# Designing a minibinder against 5'-nucleotidase

The target is part of an amniote 5'-nucleotidase, an enzyme that removes phosphate from nucleotides. The site combines strands rich in valine, isoleucine and leucine with neighbouring helices and loops.

Target sequence: MEPALPGGLAHYGALGNHEFDNGPEGLIDPLLKKARFPILSANIKAKGPLASQISGLYFSYKNLSVGGEVVGIVGYTSKETPFLSNPGTNLVFEDEITALQLEVDKLKTLNVNKIIALGHSGFEMDKLIAQKVKGVDVVVGGHSNTFLYTGRPV

Starting binder, 74 residues: SERRSVEAPARDARGNPQPVRALPSDPDSAALASWPAPADRPQLIRVLSAGPDEIVAEVRAGDLTLDFRVRRER

Predicted starting complex, target first:
Amino acid sequence: MEPALPGGLAHYGALGNHEFDNGPEGLIDPLLKKARFPILSANIKAKGPLASQISGLYFSYKNLSVGGEVVGIVGYTSKETPFLSNPGTNLVFEDEITALQLEVDKLKTLNVNKIIALGHSGFEMDKLIAQKVKGVDVVVGGHSNTFLYTGRPV
Amino acid sequence: SERRSVEAPARDARGNPQPVRALPSDPDSAALASWPAPADRPQLIRVLSAGPDEIVAEVRAGDLTLDFRVRRER
């Protein structure tokens, strides 16, 4: 886990599927409890006994004020995580596009007009999110050193 | 729908430039940046600045840093 960079600006992180390799217990302690920055995912819902144990340890999104602007950062996690790792049965992985659109719509009603989606669902899902979730300025996804954008290539 | 453009040069832990490929997308889509995620670390973003039509951020993926500048085109 990286310390904060000089200049005081905070980092934000997204939950990837490997954060679940040691089950929900390993996710909660040490990972979420020891995190030194907000951990984000909009498409994970906890149920049963886990809901109270994980409450307040991660967030769907965070807003920050920078240069007189408000920037929203919304997290997403691969809904394939139950097949790739060990999240247990009390974490529900919802569709990324549906969950992201709900959060983005909410942020727009709160006058947050700069929105970053940050996540790890793979390149094909990252492309679909960029195409289908309206109101997102940039999708930052994990995969092989490749990015897509609207407009002319640099 | 607004168009967006992204510059995202990458550098390694020593500051050396690393290749990043830009792929054109649908003009009505959000810009996409994609990079390998480290197996044992969350991917991190730090927003450095923002203006009416611009976001400047750093994204960390293991030892790789991407220096994003995202603009809305008018």
């Amino acid at each position: 886990m990286e310390p904060a960079l000089p200049g005081g600006l905070a980092h934000y992180g997204a939950l990837g599927n490997h954060e679940f390799d040691n089950g929900p217990e390993g996710l909660i302690d040490p990972l979420l409890k020891k995190a030194r920055f907000p951990i984000l995912s909009a498409n994970i819902k906890a149920k049963g006994p886990l809901a109270s144990q994980i409450s307040g340890l991660y967030f769907s999104y965070k807003n920050l004020s920078v240069g007189g602007e408000v920037v929203g950062i919304v997290g997403y996690t691969s809904k394939e995580t139950p097949f790739l790792s060990n999240p247990g049965t009390n974490l529900v992985f919802e569709d990324e596009i549906t969950a992201l659109q709900l959060e983005v719509d909410k942020l727009k009603t709160l006058n947050v007009n700069k929105i970053i989606a940050l996540g790890h669902s793979g390149f094909e899902m990252d492309k679909l999110i960029a195409q289908k979730v309206k109101g997102v300025d940039v999708v930052v996804g994990g995969h092989s050193n490749t990015f897509l954008y609207t407009g002319r290539p640099v | 729908s607004e168009r967006r453009s992204v510059e995202a040069p990458a550098r390694d832990a020593r500051g050396n430039p690393q290749p990043v490929r830009a792929l054109p997308s649908d003009p009505d889509s959000a810009a996409l940046a994609s990079w390998p995620a480290p197996a044992d670390r969350p991917q991190l973003i730090r927003v450095l600045s923002a203006g009416p039509d611009e976001i400047v951020a750093e994204v960390r993926a293991g030892d790789l840093t991407l220096d994003f500048r995202v603009r809305r085109e008018r």

All structures and binding outcomes here are computational predictions, not assay results. Mutations are always in the binder. Each variant is built on and compared with the reference, the best design so far.

## 1. R21F+D28N+L48Y

Binder Arg21, Asp28 and Leu48 only graze target Phe147, Lys134 and Val66, respectively. With these mutations in place, the binder is predicted to underperform the reference by a wide margin. No reliable pose emerges, so contacts cannot explain the loss.

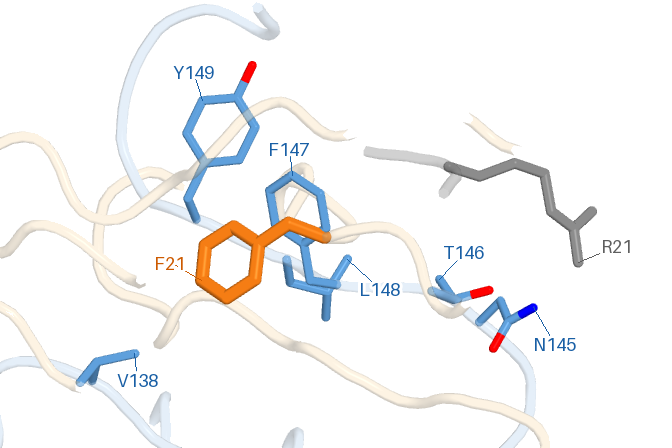
R21F overlaid on the earlier pose near target Phe147 and Tyr149, with the old side chain gray, the new one orange and target residues blue. Only one of the repeated predictions is pictured each time, with dashes for its possible hydrogen bonds; the discussion ignores those that don't recur across predictions.

## 2. R21V+R72D

Binder Arg21 grazes target Phe147, while Arg72 forms a salt bridge with target Asp137 and a hydrogen bond to the Asn113 backbone. This variant is dropped, with weaker predicted binding. The pose shifts, and Val21 pairs with the backbone of target Val139. Asp72 now faces the like-charged Asp137, and binder Arg4 loses its own bridge to that residue, so charge reversal is a plausible cause.

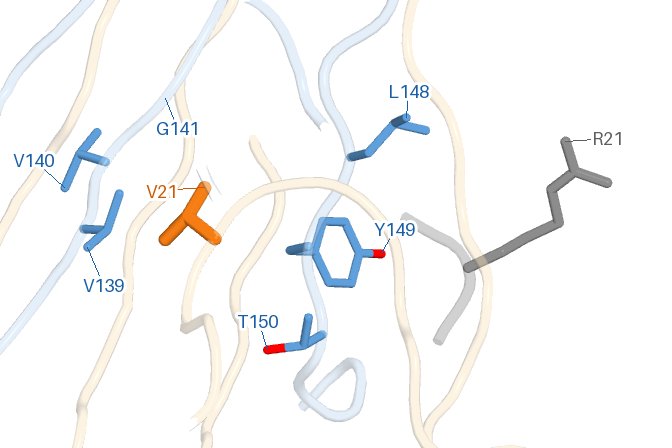
R21V near target Val139 and Val140, with the old binder overlaid on the new pose.

## 3. L32A+W35Q

Binder Leu32 rests against target Phe123, Asp126, Lys127, Val139 and Leu148, and Trp35 against target Val140. After these mutations, the binder is expected to lose affinity. The pose shifts and neither new residue holds a steady contact. Removing two hydrophobic side chains together may be too costly, though their shares cannot be separated.

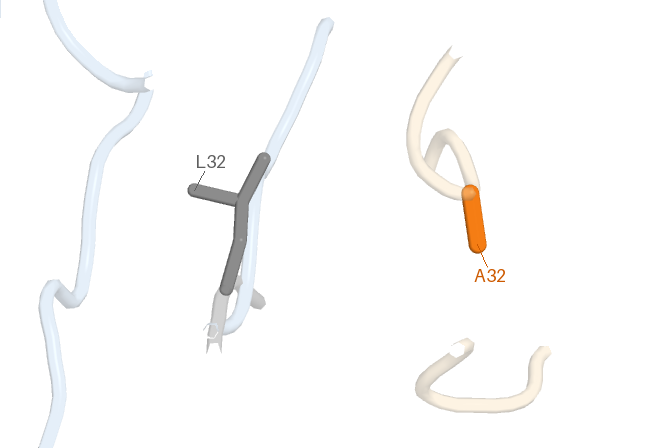
L32A with the old binder overlaid on the new pose, and no target residue close enough to draw.

## 4. A22V+Q43R+R60Q

Binder Ala22 brushes target Tyr149, Gln43 pairs with the backbone of target Ala14, and Arg60 has no steady partner. Predicted affinity following these mutations increases, and the variant becomes the reference. Arg43 keeps the pairing and reaches target Leu118 and His120, while Val22 and Gln60 make little or no contact. The pose shifts, bringing binder Arg21 and Leu23 against target Phe123 and Lys127. That rearrangement may help, but no single mutation can be credited.

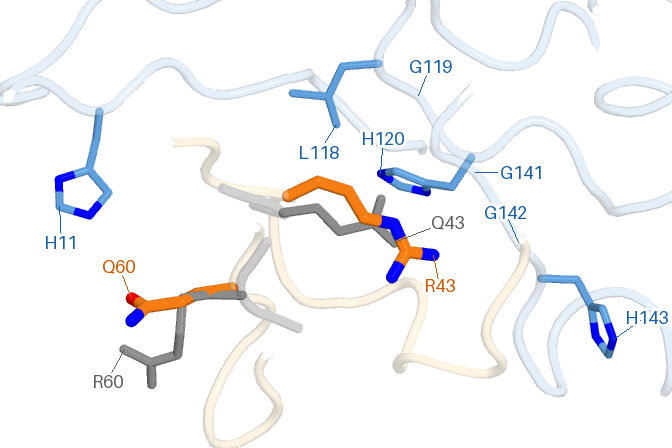
Q43R and R60Q with target His11, Leu118 and His120.

## 5. A30P

Binder Ala30 shares a backbone hydrogen bond with target Ala130 and nestles against it, Val136 and Val138. Assessed by prediction, this variant falls far below the reference. Pro30 keeps the packing but loses the bond. Proline has no amide hydrogen to donate and restricts the backbone, which probably explains the cost.

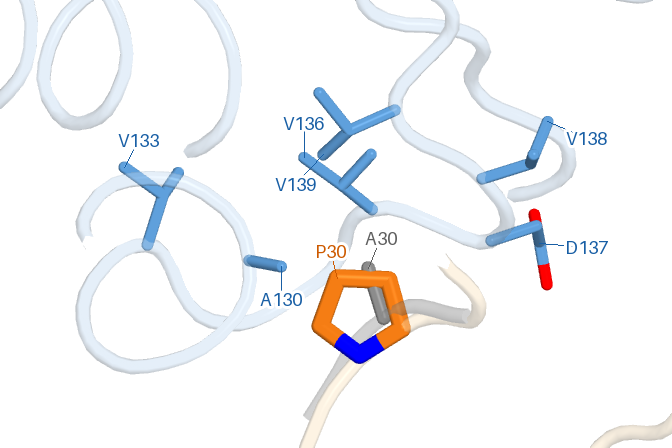
A30P beside target Ala130, Val136 and Val138.

## 6. A33V+P42Q

Binder Ala33 pairs with the backbone of target Val139 and Gly141, while Pro42 skims target Ala14 and Glu19. Once these mutations are introduced, the modelled interaction strengthens, and both are carried forward. Val33 preserves the pairing, Gln42 meets target Phe37, and binder Ser34 and Trp35 gain hydrogen bonds to target His143. Valine favors strands and replacing proline frees the loop, so either could contribute.

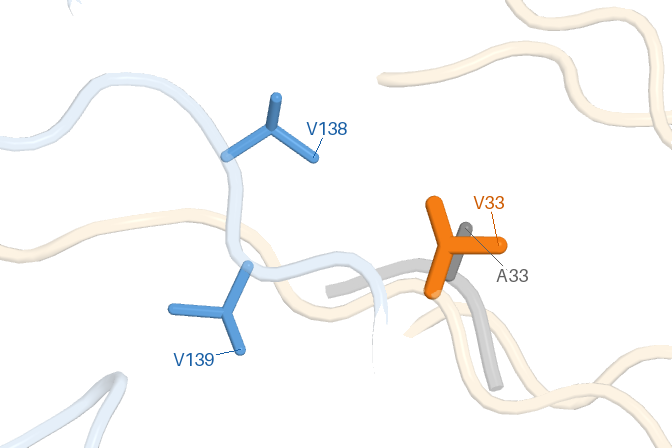
A33V beside target Val138 and Val139.

## 7. W35F+R46I

Binder Trp35 hydrogen-bonds to the backbone of target Gly141 and His143, and Arg46 lies against target His11. With these mutations in place, the binder is predicted to bind far more weakly than the reference. Phe35 still pairs with both partners, and Ile46 contacts target Ala10 and Tyr12. However, the pose shifts, and binder Ala39 and Arg43 lose backbone bonds to target Asn17 and Ala14, which may outweigh the new contacts.

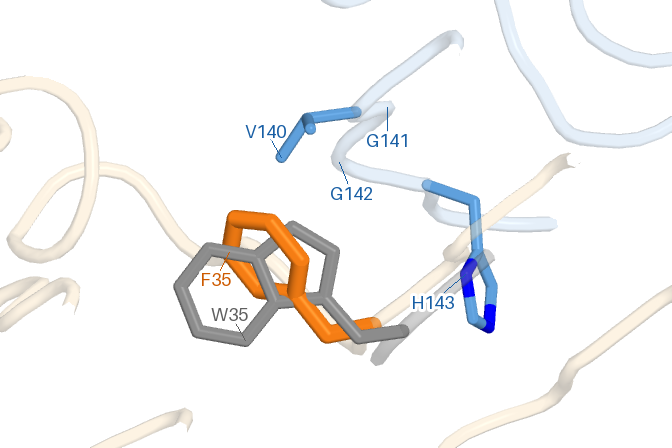
W35F beside target Val140, Gly141 and His143.

## 8. D53S

Binder Asp53, in a loop, only brushes target Lys114. The D53S variant brings no predicted gain or loss, and the reference stays. Ser53 is just as peripheral, suggesting that the negative charge here contributes little.

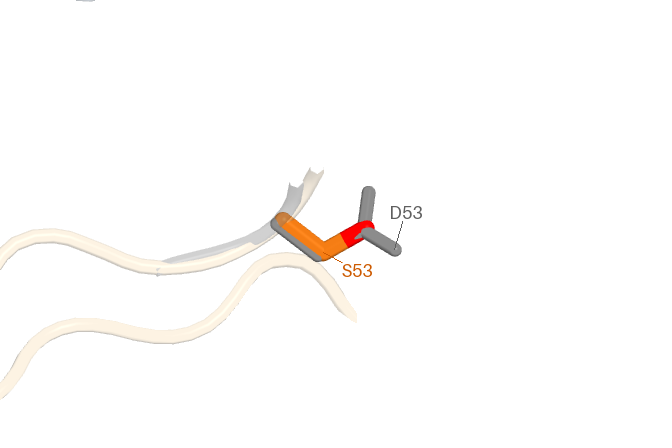
D53S, with no target residue close enough to draw.

## 9. A39L+A50T+P52I

Binder Ala39 pairs with the backbone of target Asn17 and touches His120. Binder Ala50 sits against target Val66 and Glu69, and the Pro52 backbone bonds to target Lys114. After these mutations, the binder shows a predicted loss in affinity. Thr50 adds a bond to the Val66 backbone and Ile52 keeps the Lys114 bond, but Leu39 loses both its partners. The larger side chain may unseat that loop.

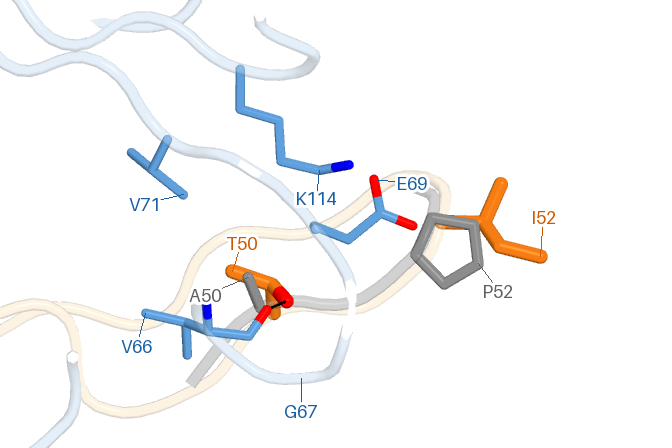
A50T and P52I near target Val66, Glu69 and Lys114.

## 10. R43Q

Binder Arg43 pairs with target Ala14 and lies against Leu118 and His120. Computed affinity following this return to the starting residue increases, giving a new reference. Gln43 retains Ala14 and Leu118 and adds a hydrogen bond to the target Gly119 backbone. A shorter, neutral amide seems to suit this spot, which suggests that variant 4 improved for reasons other than its arginine.

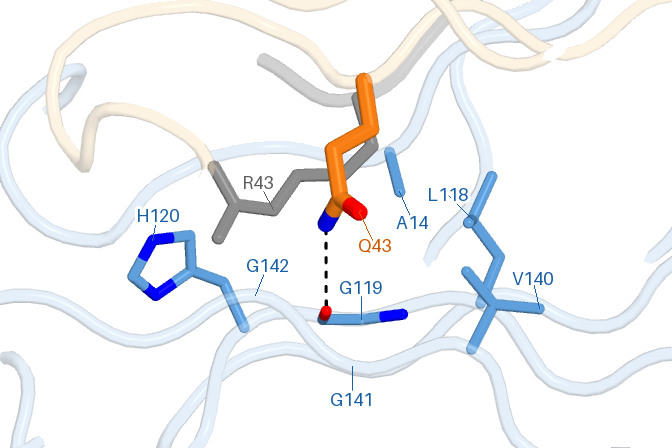
R43Q beside target Ala14, Leu118, Gly119 and His120.

## 11. S34D+P36A+A50S

Binder Ser34 touches target Phe123, Pro36 grazes target His143, and Ala50 rests against target Val66 and Glu69. Assessed computationally, the variant underperforms the reference. Ala36 and Ser50 largely preserve the old contacts, but Asp34 brings a negative charge close to target Asp126. Repulsion may contribute, as may the loss of bonds from binder Ala37 and Ala39 to target His120 and Asn17.

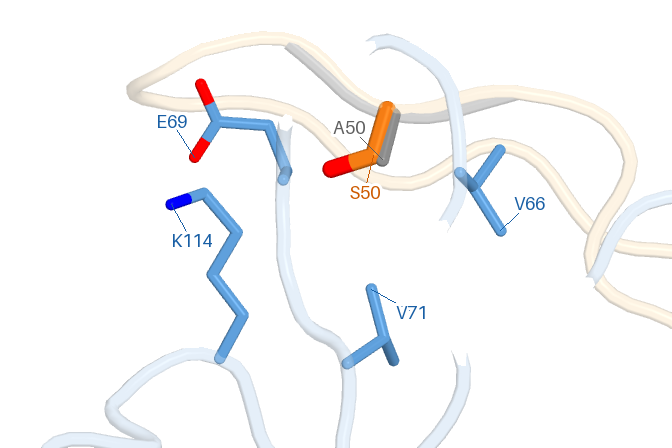
A50S beside target Val66, Glu69 and Lys114.

## 12. D28S+L32R

Binder Asp28 skims target Lys134 and Gly135, while Leu32 lies against target Phe123, Asp126, Lys127 and Val139. Once these mutations are introduced, the predicted interaction weakens sharply. Ser28 gains a backbone bond to Lys134. Arg32 loses Asp126 and Val139 and puts a positive charge beside Lys127, while binder Leu23 loses Phe123 and Lys127. A long, charged side chain may disrupt this patch, though D28S could share the blame.

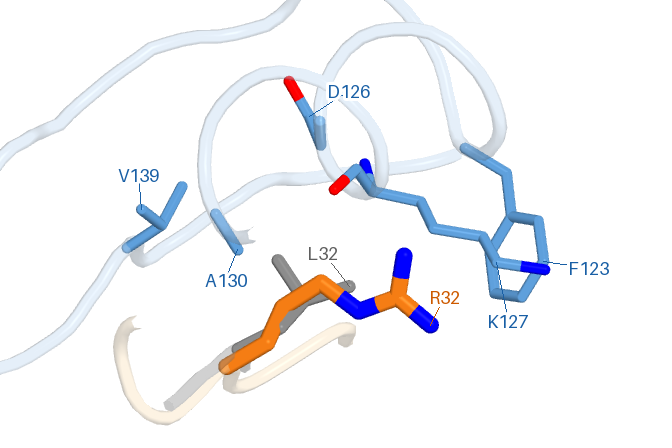
L32R among target Phe123, Asp126, Lys127 and Val139.

## 13. L32A

Binder Leu32, against the same four target residues, now changes alone. With L32A in place, the binder is predicted to match the reference, which is retained. Ala32 makes only glancing contacts, so leucine's packing seems dispensable here. The loss in variant 3 may therefore reflect W35Q, the combination or the earlier pose.

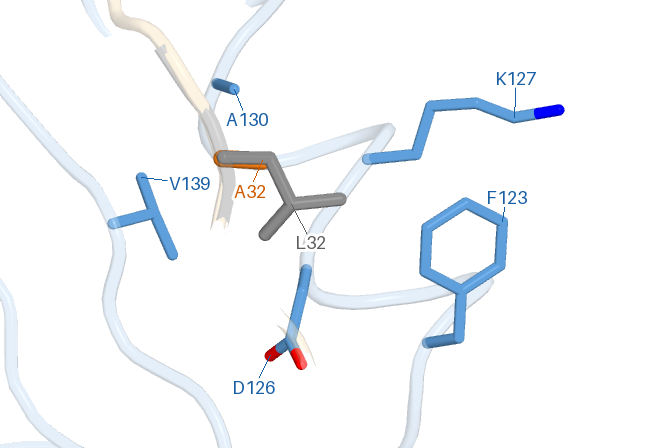
L32A near target Asp126, Ala130 and Val139.

## 14. A37I+R41Y

The backbone of binder Ala37 bonds to target His120, and Arg41 brushes target Ala14, Gly16 and Glu19. This variant is set aside, with poorer predicted binding. Ile37 keeps its bond and adds contacts with His120 and target His143, while Tyr41 finds no steady partner. Binder Ala39 loses a backbone bond to target His18, so the bulkier residues may distort the loop.

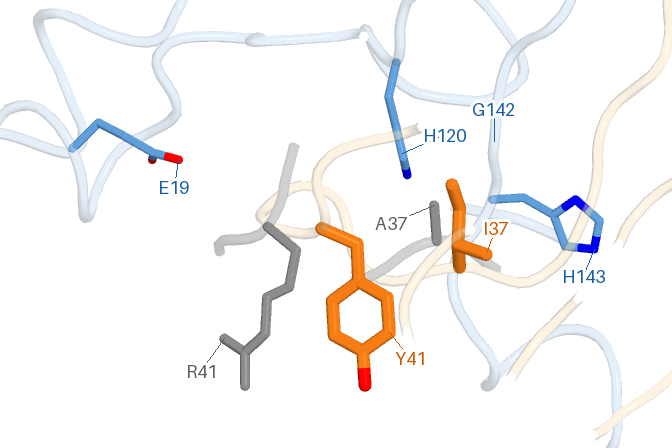
A37I and R41Y near target Glu19, His120 and His143.

## 15. I45L+E54A+L66M

Binder Ile45 pairs with target Tyr12 and fits against it, Ile73, Ile116 and Leu118. Binder Glu54 and Leu66 only graze target Lys114 and Val140. After these mutations, affinity is expected to fall below that of the reference. Leu45 keeps the backbone pairing but loses its packing against Tyr12, while the other two remain marginal. Isoleucine's branching near the backbone may fit this strand better.

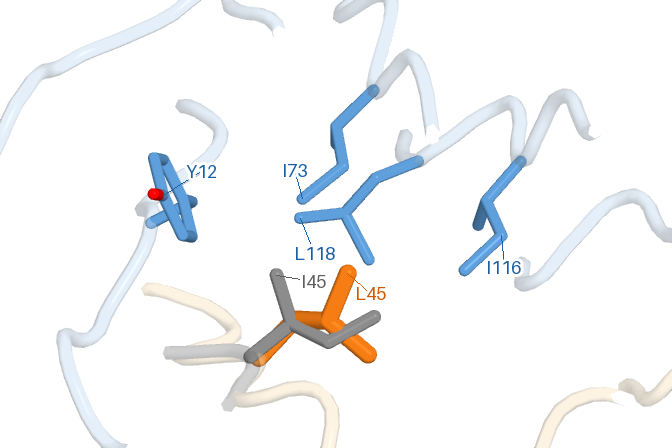
I45L among target Tyr12, Ile73, Ile116 and Leu118.

## 16. R4W+L23D+V47I

Binder Arg4 forms a salt bridge with target Asp137, and Leu23 covers target Phe123 and Lys127. Binder Val47 pairs with target Gly8 and touches Leu64, Val66 and Val71. Predicted affinity following these mutations decreases steeply. Trp4 touches Asp137 and target Lys114 but cannot form a salt bridge, Asp23 has no steady contact, and Ile47 gives up Gly8 and Val71 for target Ile73. Any of these losses could matter.

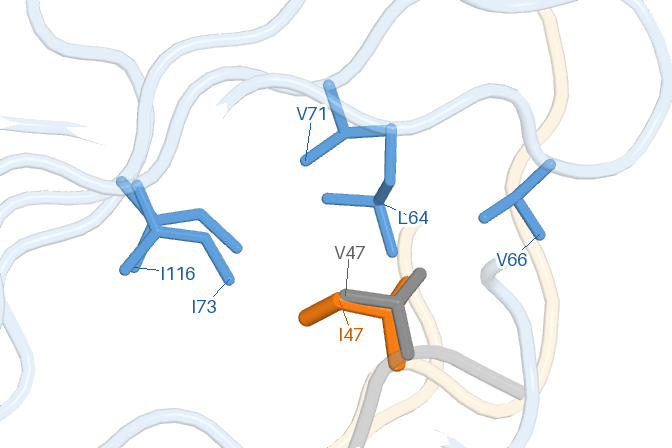
V47I among target Leu64, Val66, Val71 and Ile73.

## 17. S34D+E54L

Binder Ser34 touches target Phe123, and Glu54 lies at the fringe of target Lys114. Assessed in the model, this variant binds less well than the reference. Leu54 remains peripheral. Asp34 gains a hydrogen bond to target His143 but again sits near target Asp126, and the bond may not repay the repulsion.

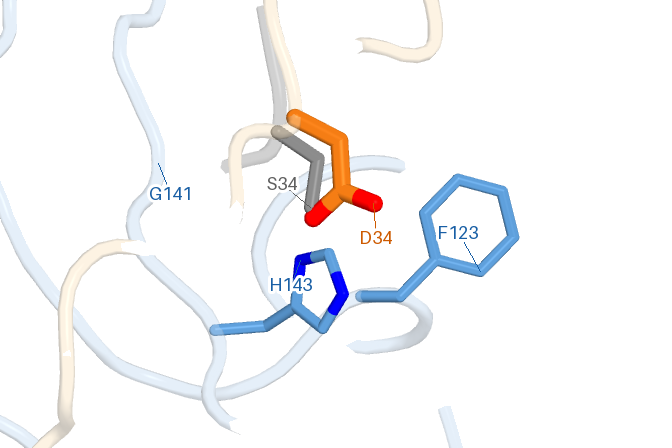
S34D beside target Phe123, Gly141 and His143.

## 18. S34D+D40N+G51R

Binder Ser34 contacts target Phe123, Asp40 skims target His18 and Glu19, and the Gly51 backbone bonds to target Lys114. Once these mutations are introduced, the computed interaction weakens. Asn40 settles against His18, Arg51 keeps the backbone bond, and Asp34 bonds to target His143 while still neighbouring Asp126. Losses with different companion mutations point toward Asp34, although it is never tested alone.

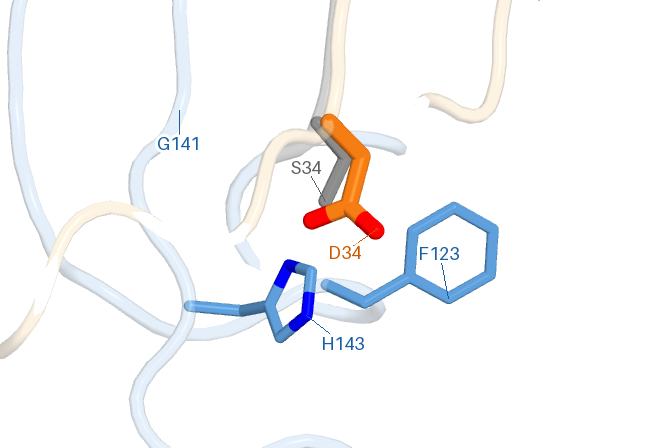
S34D near target Phe123 and His143.

## 19. P36I+Q42N+L66T

Binder Gln42 bonds to target Glu19 through both backbone and side chain, while Pro36 and Leu66 graze target His143 and Val140. With these mutations in place, the binder is predicted to underperform the reference. Asn42 keeps only the side-chain bond, Ile36 stays marginal and Thr66 loses contact. Binder Trp35, Ala37 and Ala39 also lose backbone hydrogen bonds, suggesting that the whole loop fits less well.

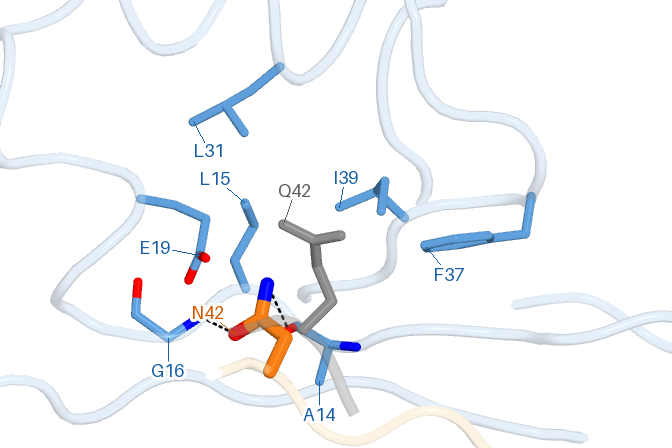
Q42N near target Gly16, Glu19 and Phe37.

## The best design

The best design is variant 10, which carries A22V+A33V+P42Q+R60Q relative to the start. It is predicted to bind far better than the starting design, with a confidently modelled interface.

Final sequence: SERRSVEAPARDARGNPQPVRVLPSDPDSAALVSWPAPADRQQLIRVLSAGPDEIVAEVQAGDLTLDFRVRRER

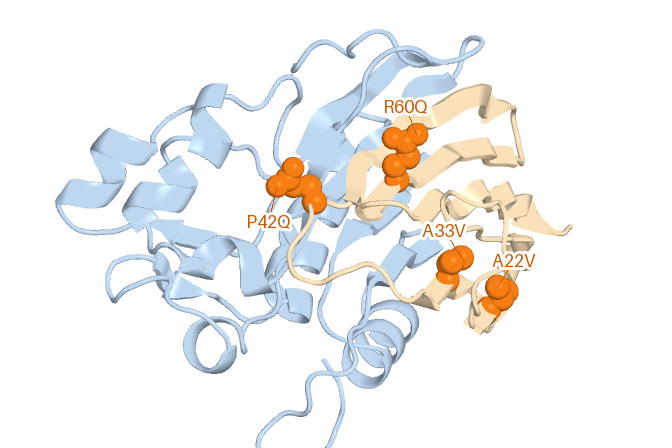
The final complex, with the target pale blue, the binder pale orange and side chains that differ from the start as orange spheres.

## What this target wants from a binder

The predictions favor extensive backbone pairing. Binder positions 31, 33 and 35 run along target Asp137 to His143, while positions 43, 45 and 47 pair with target Ala14, Tyr12 and Gly8. Binder Ala30 and the loop containing Ala37 and Ala39 add further backbone bonds.

Hydrophobic side chains fill the space around these strands. Binder Ile45 and Val47 meet the target's aliphatic surface, Val33 and Phe68 meet target Val140, and Leu23 covers target Phe123. Position 32 accepts leucine or alanine. Among polar residues, the predictions favor glutamine over arginine at binder position 43, and the best design has Gln42 facing target Glu19, with Arg4 and Arg72 bridging to target Asp137.

The clearest thing to avoid is proline at binder position 30. With less certainty, since these mutations come in combinations, the predictions also disfavor aspartate at 23, 34 or 72, arginine at 32, replacing Trp35, and bulky residues at 37 or 39. Throughout, a new side-chain contact seems to be worth little if it costs the backbone pairing around it.